User: The target is a phage integrase SAM-like domain-containing protein from Dyadobacter.

Target sequence: MKTKLSLLFYLKKPRNYQDGSIPIYLRVTVDGKRSEIETGRECEPKVWNAAAGRMLGNKEAVKSLNAYLGNLEQQFLDAQASLFREGELATAESIKNRFLGIGPKQRMLMAVIVEHNRRLHSLIGQEYAVGTFKRYEVLRRHTENFLKANYNVTDFDIRRIDFAFIADYEFYLRSVRKMGNKLW

Starting binder: DDDDDDDDDDDDELRGLSREERRRLREFRIKLQVESILIIVEAIKSGNPDADDIIHKKLRAPAEIERSL

Modelled complex:
């Protein structure tokens, strides 16, 4: 079956276009839904390869433009990977927003722990014993319980984690675990 | 038999251990959990584009080293 993300560079004629260079746009398609962004570059239609989404030729200016487009393509792939690691929904709009720096580029603590534990689980029997995975699952559970107990939330923005958070976490691990579940 | 339930997964590692071994394992677990959070926070706050790989590498190393204690 098809991958989720499709990226296409294309020329988007302005409304009153007469002749000359046409702005290059990037179309982002995820699950049949589209968003687009202006690349800030343009190309004459005669030297544009629409199937490849690249400029034709071997001059240095052509190589420079195509390298720029390739770099943008990679940045969108990185944006998708970033959303995936954070447990965020990767849509055409959210990938575009992540690339543009619009909205929260927040990293959430539980999302990071869950992804790490998922990677550990896939490596059991090769690089890890099952006991190691179990210890990191204990981390996940204790961190989730701590967030609920101390902040009444299910996850926490890593950028907000400070010294007080760490001190409270260690205090929780050393004291509340002895009393915790039986009291509530 | 009907003590704290949060540590049920950990109780298998505690069963059959001496009191000193249980205390050492409990201290290791606390250290692992605190260090793990610190590693995650430091990697993410650094702004390093390789933060996820850094986290994965560092979390593997502390756990492997501490198991030999």
């Amino acid at each position: 079956m098809k991958t989720k993300l499709s990226l296409l560079f294309y020329l988007k004629k302005p409304r009153n276009y007469q002749d000359g260079s046409i702005p290059i746009y990037l179309r982002v398609t995820v699950d049949g839904k589209r968003s687009e962004i202006e690349t800030g570059r343009e190309c004459e239609p005669k030297v544009w390869n629409a199937a490849a989404g690249r400029m034709l030729g071997n001059k240095e200016a052509v190589k420079s433009l195509n390298a720029y487009l390739g770099n943008l393509e990679q940045q969108f792939l990185d944006a998708q990977a970033s959303l995936f690691r954070e447990g965020e929904l990767a849509t055409a709009e959210s990938i575009k927003n992540r690339f543009l720096g619009i909205g929260p580029k927040q990293r959430m603590l539980m999302a990071v722990i869950v992804e790490h534990n998922r990677r550990l689980h896939s490596l059991i029997g090769q690089e890890y014993a099952v006991g190691t995975f179990k210890r990191y699952e204990v981390l996940r559970r204790h961190t989730e319980n701590f967030l609920k107990a101390n902040y009444n939330v299910t996850d926490f923005d890593i950028r907000r984690i400070d010294f007080a958070f760490i001190a409270d976490y260690e205090f929780y691990l050393r004291s509340v675990r002895k009393m915790g579940n039986k009291l509530w | 038999d009907d003590d704290d339930d949060d540590d049920d997964d950990d109780d298998d590692e505690l069963r059959g251990l001496s009191r000193e071994e249980r205390r050492r394992l409990r201290e290791f677990r606390i250290k692992l959990q605190v260090e793990s959070i610190l590693i995650i926070v430091e990697a993410i706050k650094s702004g390093n584009p390789d933060a996820d790989d850094i986290i994965h590498k560092k979390l593997r190393a502390p756990a492997e080293i501490e198991r030999s204690l």

Model: Every structure and outcome here is computed, not measured, so any effect on binding is a prediction.

User: The first variant changes binder E to D at position 27, I to E at 30, and I to D at 44. E27 pairs with target R174, I30 touches L173 and R174, and I44 touches R107 and I158. What happens?

Model: It scores below the starting design, which remains the parent. The binder shifts, D27 and E30 pair with target R177, and D44 pairs with R107. These salt bridges probably cannot repay the loss of two hydrophobic side chains.

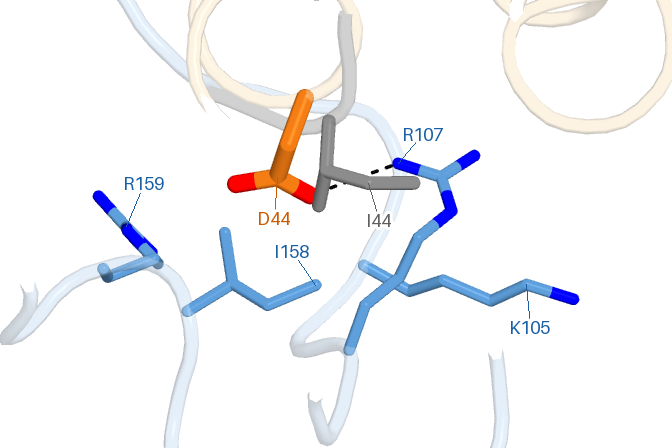
I to D at position 44 near target R107 and I158, with the old binder overlaid on the new pose: old side chain gray, new orange, target residues blue. Each close-up shows one of several predicted models, with close polar atoms joined by dashes; only those that persist from model to model count as bonds in the text.

User: What about L to E at position 32 and H to F at 56? L32 contacts target R135 and Y136; H56 contacts R119.

Model: This scores above the parent and replaces it. In a shifted pose, E32 only grazes target R135, while F56 nestles among H116, R119, L120, L123 and Y128. Filling that partly hydrophobic pocket plausibly explains the gain, though neither substitution is tested alone.

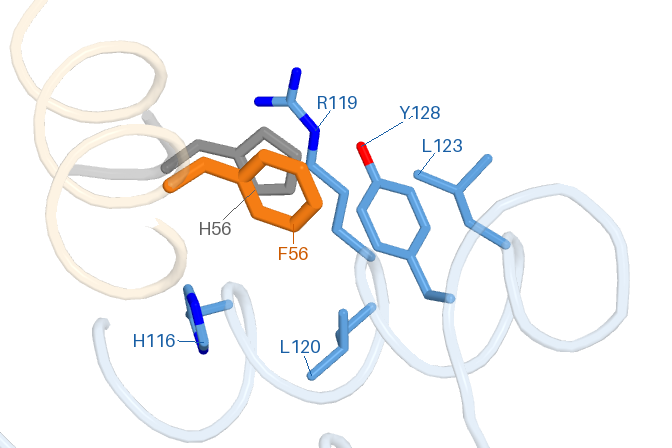
H to F at position 56, with target H116, R119, L120, L123 and Y128.

User: Next come D to Q at position 10, which has no lasting contact, and L to E at 38, which touches target I166.

Model: The variant scores level with the parent and is not kept. Q10 brushes target V138, and E38 still meets I166, suggesting that this contact does not require leucine.

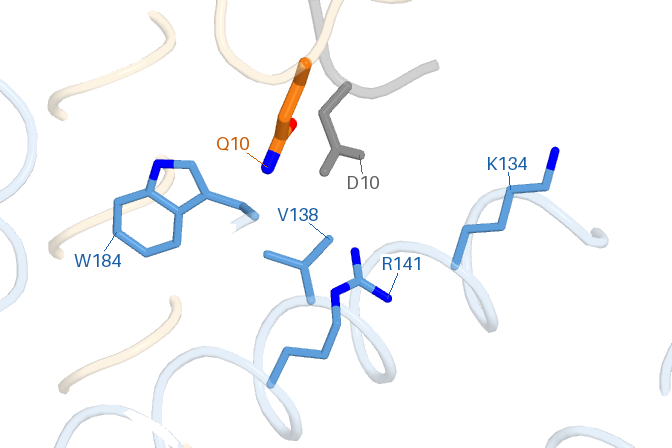
D to Q at position 10, with target K134, V138 and R141.

User: And D to E at position 8 with L to F at 25? D8 has no stable partner, and L25 skims target W184.

Model: Little changes, so the parent stays. E8 just reaches target K182, and F25 finds no consistent contact. Both seem peripheral.

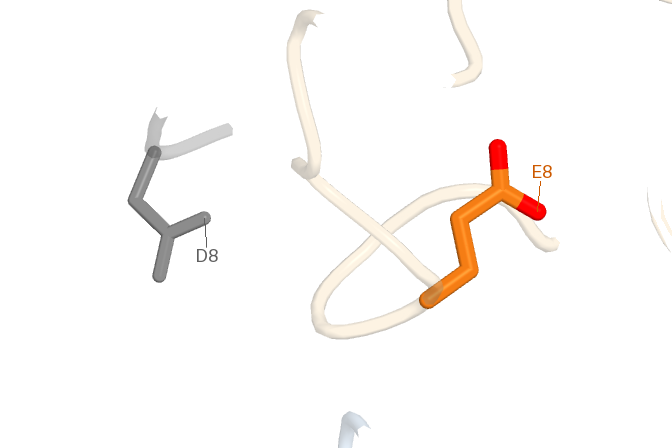
D to E at position 8, old binder overlaid on the new pose, with no target residue near enough to draw.

User: Now K to R at position 31, Q to D at 33, and F to I at 56. K31 pairs with target E170, Q33 touches L139 and L173 and hydrogen-bonds to H142, and F56 fills its pocket.

Model: Together they score below the parent. R31 loses the salt bridge. D33 keeps the hydrogen bond and pairs with target R135 but leaves L173, while I56 reaches only H116 and R119. Reduced packing is a likely cause.

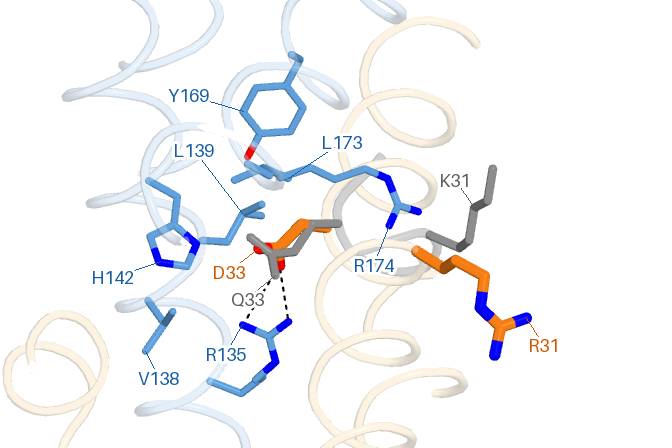
Q to D at position 33 and K to R at 31, with target R135, L139, H142 and R174.

User: How about R to K at position 29 and Q to N at 33? R29 lies near target R135 and against W184; Q33 meets L139, H142 and L173.

Model: It is about a tie, and the parent stands. K29 retains target W184, while N33 keeps only L139. The hydrogen bond to H142 may be dispensable, or offset by a new salt bridge between binder E32 and target R135.

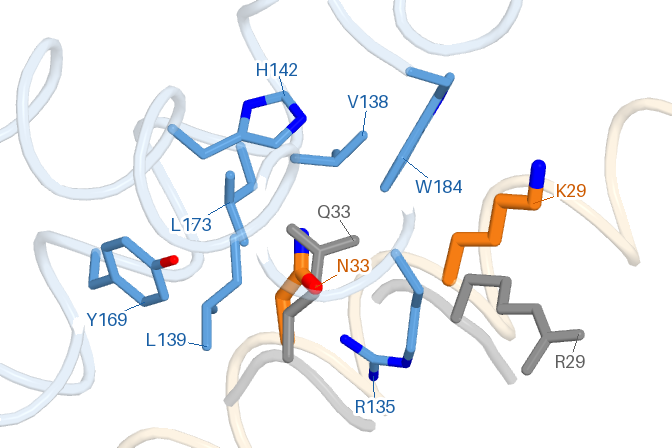
Q to N at position 33 and R to K at 29, with target R135, L139, H142 and W184.

User: Take D to E at position 12, R to Q at 60, and P to L at 62. Only R60 has a regular partner, touching and hydrogen-bonding to target Y128.

Model: The trio scores above the parent and is carried forward. E12 stays free, Q60 rests on target Y128 without the hydrogen bond, and L62 grazes Y136. These contacts hardly explain the gain; removing proline may steady the binder's second helix.

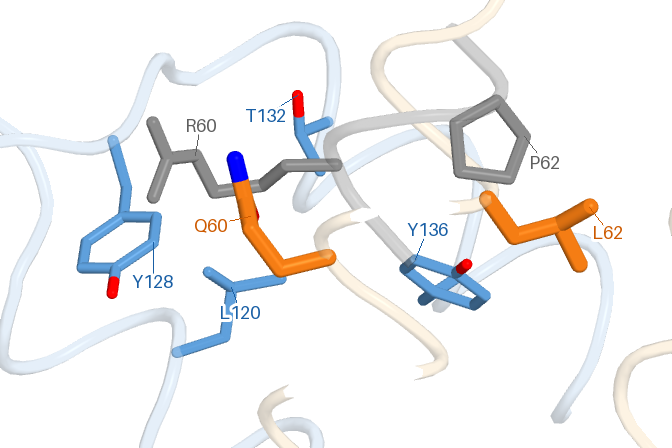
R to Q at position 60 and P to L at 62, with target Y128, T132 and Y136.

User: What of R to E at both positions 26 and 29? R26 lies against target R177, and R29 against R135.

Model: The result matches the parent, which is retained. E26 still touches target R177, and E29 forms a salt bridge with it. Relieving like-charge repulsion apparently buys little here.

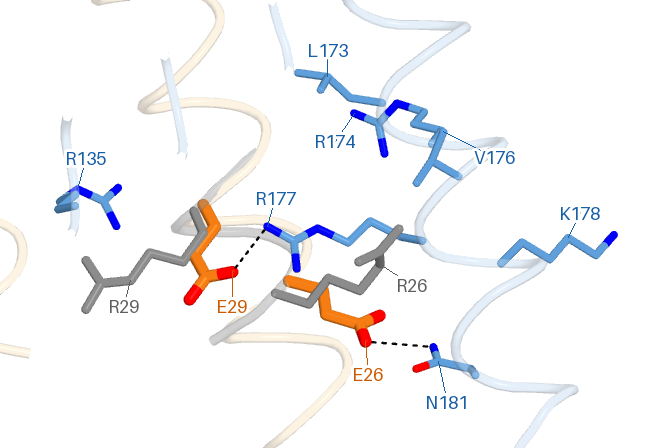
R to E at positions 26 and 29, with target R135, R174 and R177.

User: Consider R to Q at position 26, K to Q at 45, and L to I at 59. R26 touches target R177; K45 touches R159 and hydrogen-bonds to I161's backbone; L59 touches H116 and Y136, with a backbone hydrogen bond to the latter.

Model: This one scores below the parent. The binder shifts and Q26 loses contact. Q45 bonds to the backbone of target I158 and I161 but leaves R159, and I59 keeps its packing without the hydrogen bond. Any of these losses could matter.

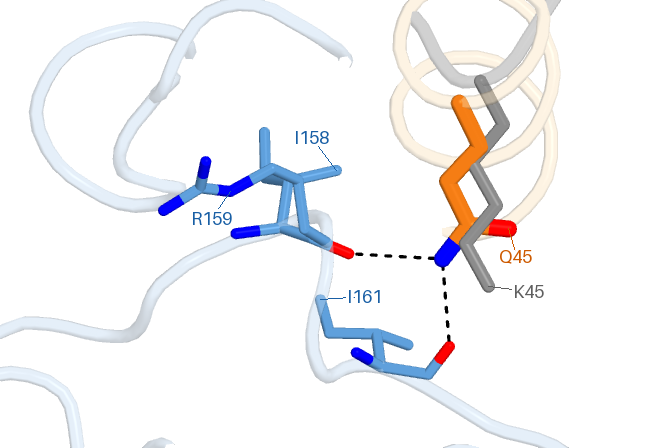
K to Q at position 45, with target I158, R159 and I161.

User: Then E to T at position 32, I to Y at 37, and F to I at 56? E32 grazes target R135, I37 contacts L109, L139 and Y169, and F56 occupies its pocket.

Model: The variant scores far below the parent. The binder docks differently: T32 has no partner, Y37 moves to target D162, F163 and I166, and I56 to V112, I113, H116 and Y136. Tyrosine may be too bulky for isoleucine's site, though losing phenylalanine could contribute.

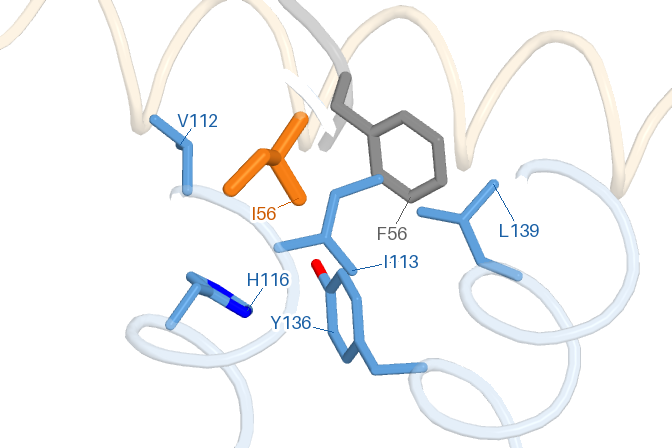
F to I at position 56, old binder overlaid on the new pose, with target V112, I113, H116 and Y136.

User: Another has Q to D at position 33, F to I at 56, and Q to R at 60. Q33 meets target L139, H142 and L173, F56 its pocket, and Q60 meets Y128.

Model: It scores below the parent. R60 adds a salt bridge to target E127, but D33 gives up L173, and I56 loses L120 and L123. All variants with I56 fall short, suggesting the ring matters, although that substitution never appears alone.

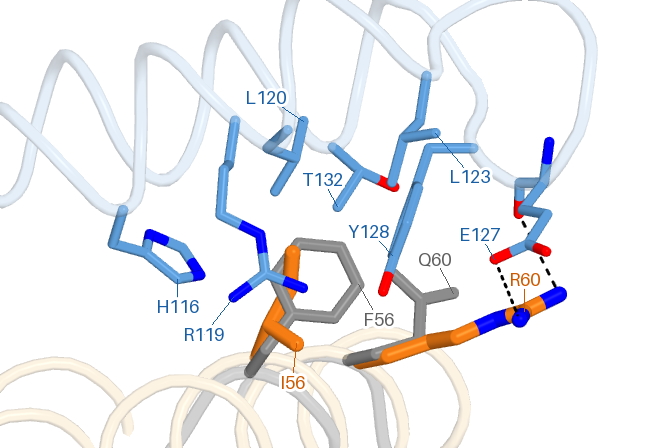
F to I at position 56 and Q to R at 60, with target L120, L123, E127 and Y128.

User: What about D to E at position 5, which lacks a partner, and I to M at 40, which touches target V112 and I113?

Model: There is no real difference, and neither is kept. E5 stays free and M40 preserves both contacts, so another hydrophobic side chain seems to suffice.

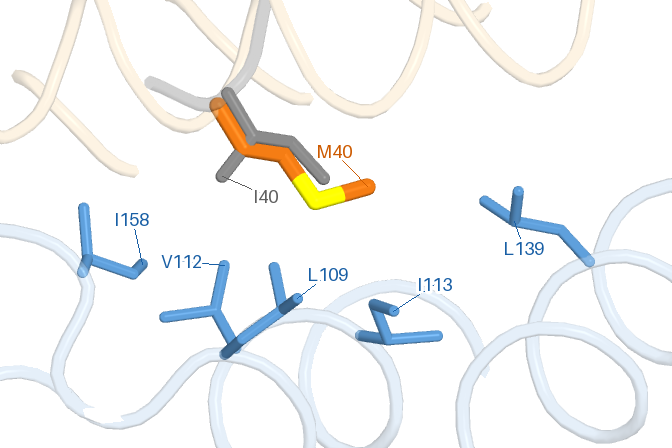
I to M at position 40, with target L109, V112 and I113.

User: Next are D to W at position 10, R to W at 29, and I to L at 55. D10 is free, R29 touches target R135, and I55 skims V112 and H116.

Model: This scores on a par with the parent, which stays. Both tryptophans reach target M179, W29 also meets H142 and L173, and L55 leans on H116. Losing the salt bridge from binder K31 to target E170 may offset the added packing.

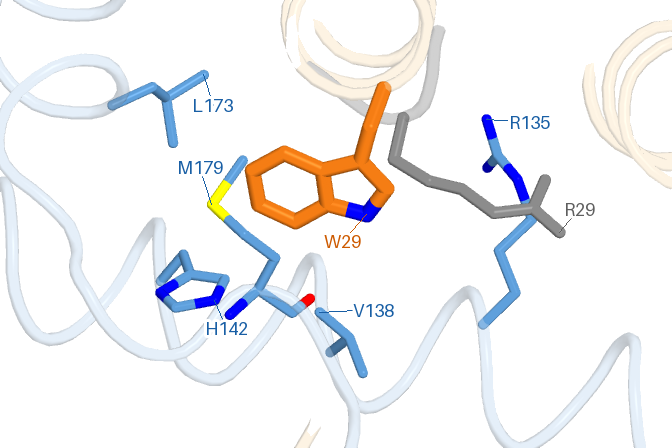
R to W at position 29, with target H142, L173 and M179.

User: And V to R at position 34 with I to K at 55? V34 touches target E170; I55 brushes V112 and H116.

Model: That pair scores far below the parent. R34 pairs with target E170, K55 moves to E127 and Y128, and the shifted binder loses I37's contact with target L139. Long, charged side chains probably disrupt the fit at one or both positions.

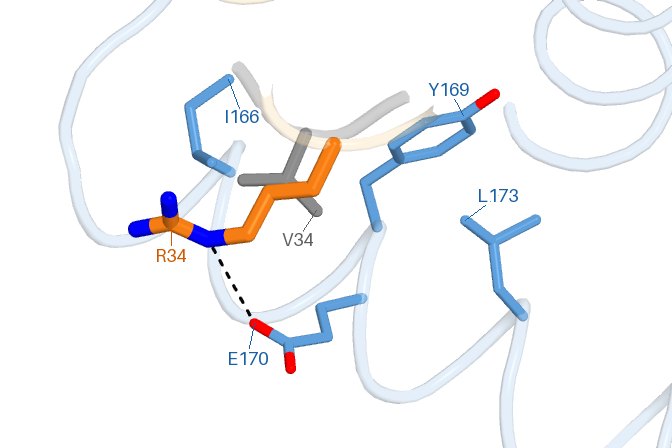
V to R at position 34, with target I166, Y169, E170 and L173.

User: What about I to L at position 30 and S to A at 36? I30 contacts target L173 and R174; S36 contacts L139.

Model: They score about even with the parent and are not kept. Despite a shift, both retain their contacts and L30 adds target E170, as might be expected of conservative substitutions.

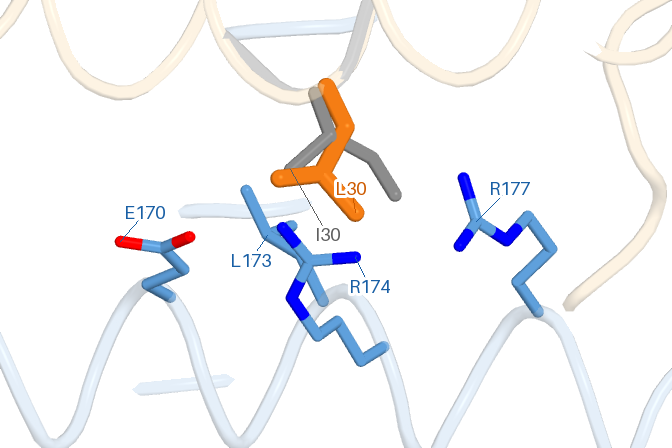
I to L at position 30, with target E170, L173 and R174.

User: Which design is best overall?

Model: The seventh variant, which scores above the start with a confidently predicted interface. It carries E12, E32, F56, Q60 and L62.

Final binder: DDDDDDDDDDDEELRGLSREERRRLREFRIKEQVESILIIVEAIKSGNPDADDIIFKKLQALAEIERSL

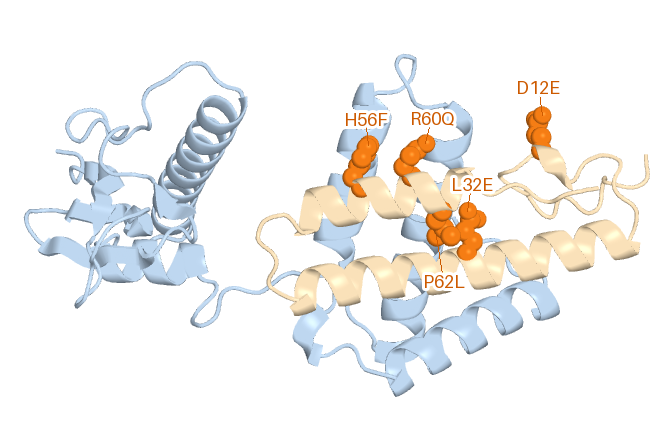
The whole final complex, target pale blue and binder pale orange, with side chains that differ from the start as orange spheres.

User: What does this target want from a binder?

Model: The predictions favor hydrophobic packing from two helices. On the first, that means isoleucine or leucine at 30 against target L173, a compact valine at 34, isoleucine at 37 against L109, L139 and Y169, isoleucine or methionine at 40, and V41 and I44 against target I158. On the second, they favor phenylalanine at 56 beside target L120, L123 and Y128, leucine at 59 against H116 and Y136, and Q60 with L62.

Binder Q33 and K45 supply hydrogen bonds, while E27, K31, D52 and D53 pair with target R174, E170, R107 and R119, respectively. Positions 29 and 38 and the acidic tail appear tolerant.

Though only tested in combinations, the predictions argue against charges at 30, 34, 44 and 55, aspartate at 33, tyrosine at 37, and isoleucine at 56. Extra salt bridges do not appear to make up for lost packing.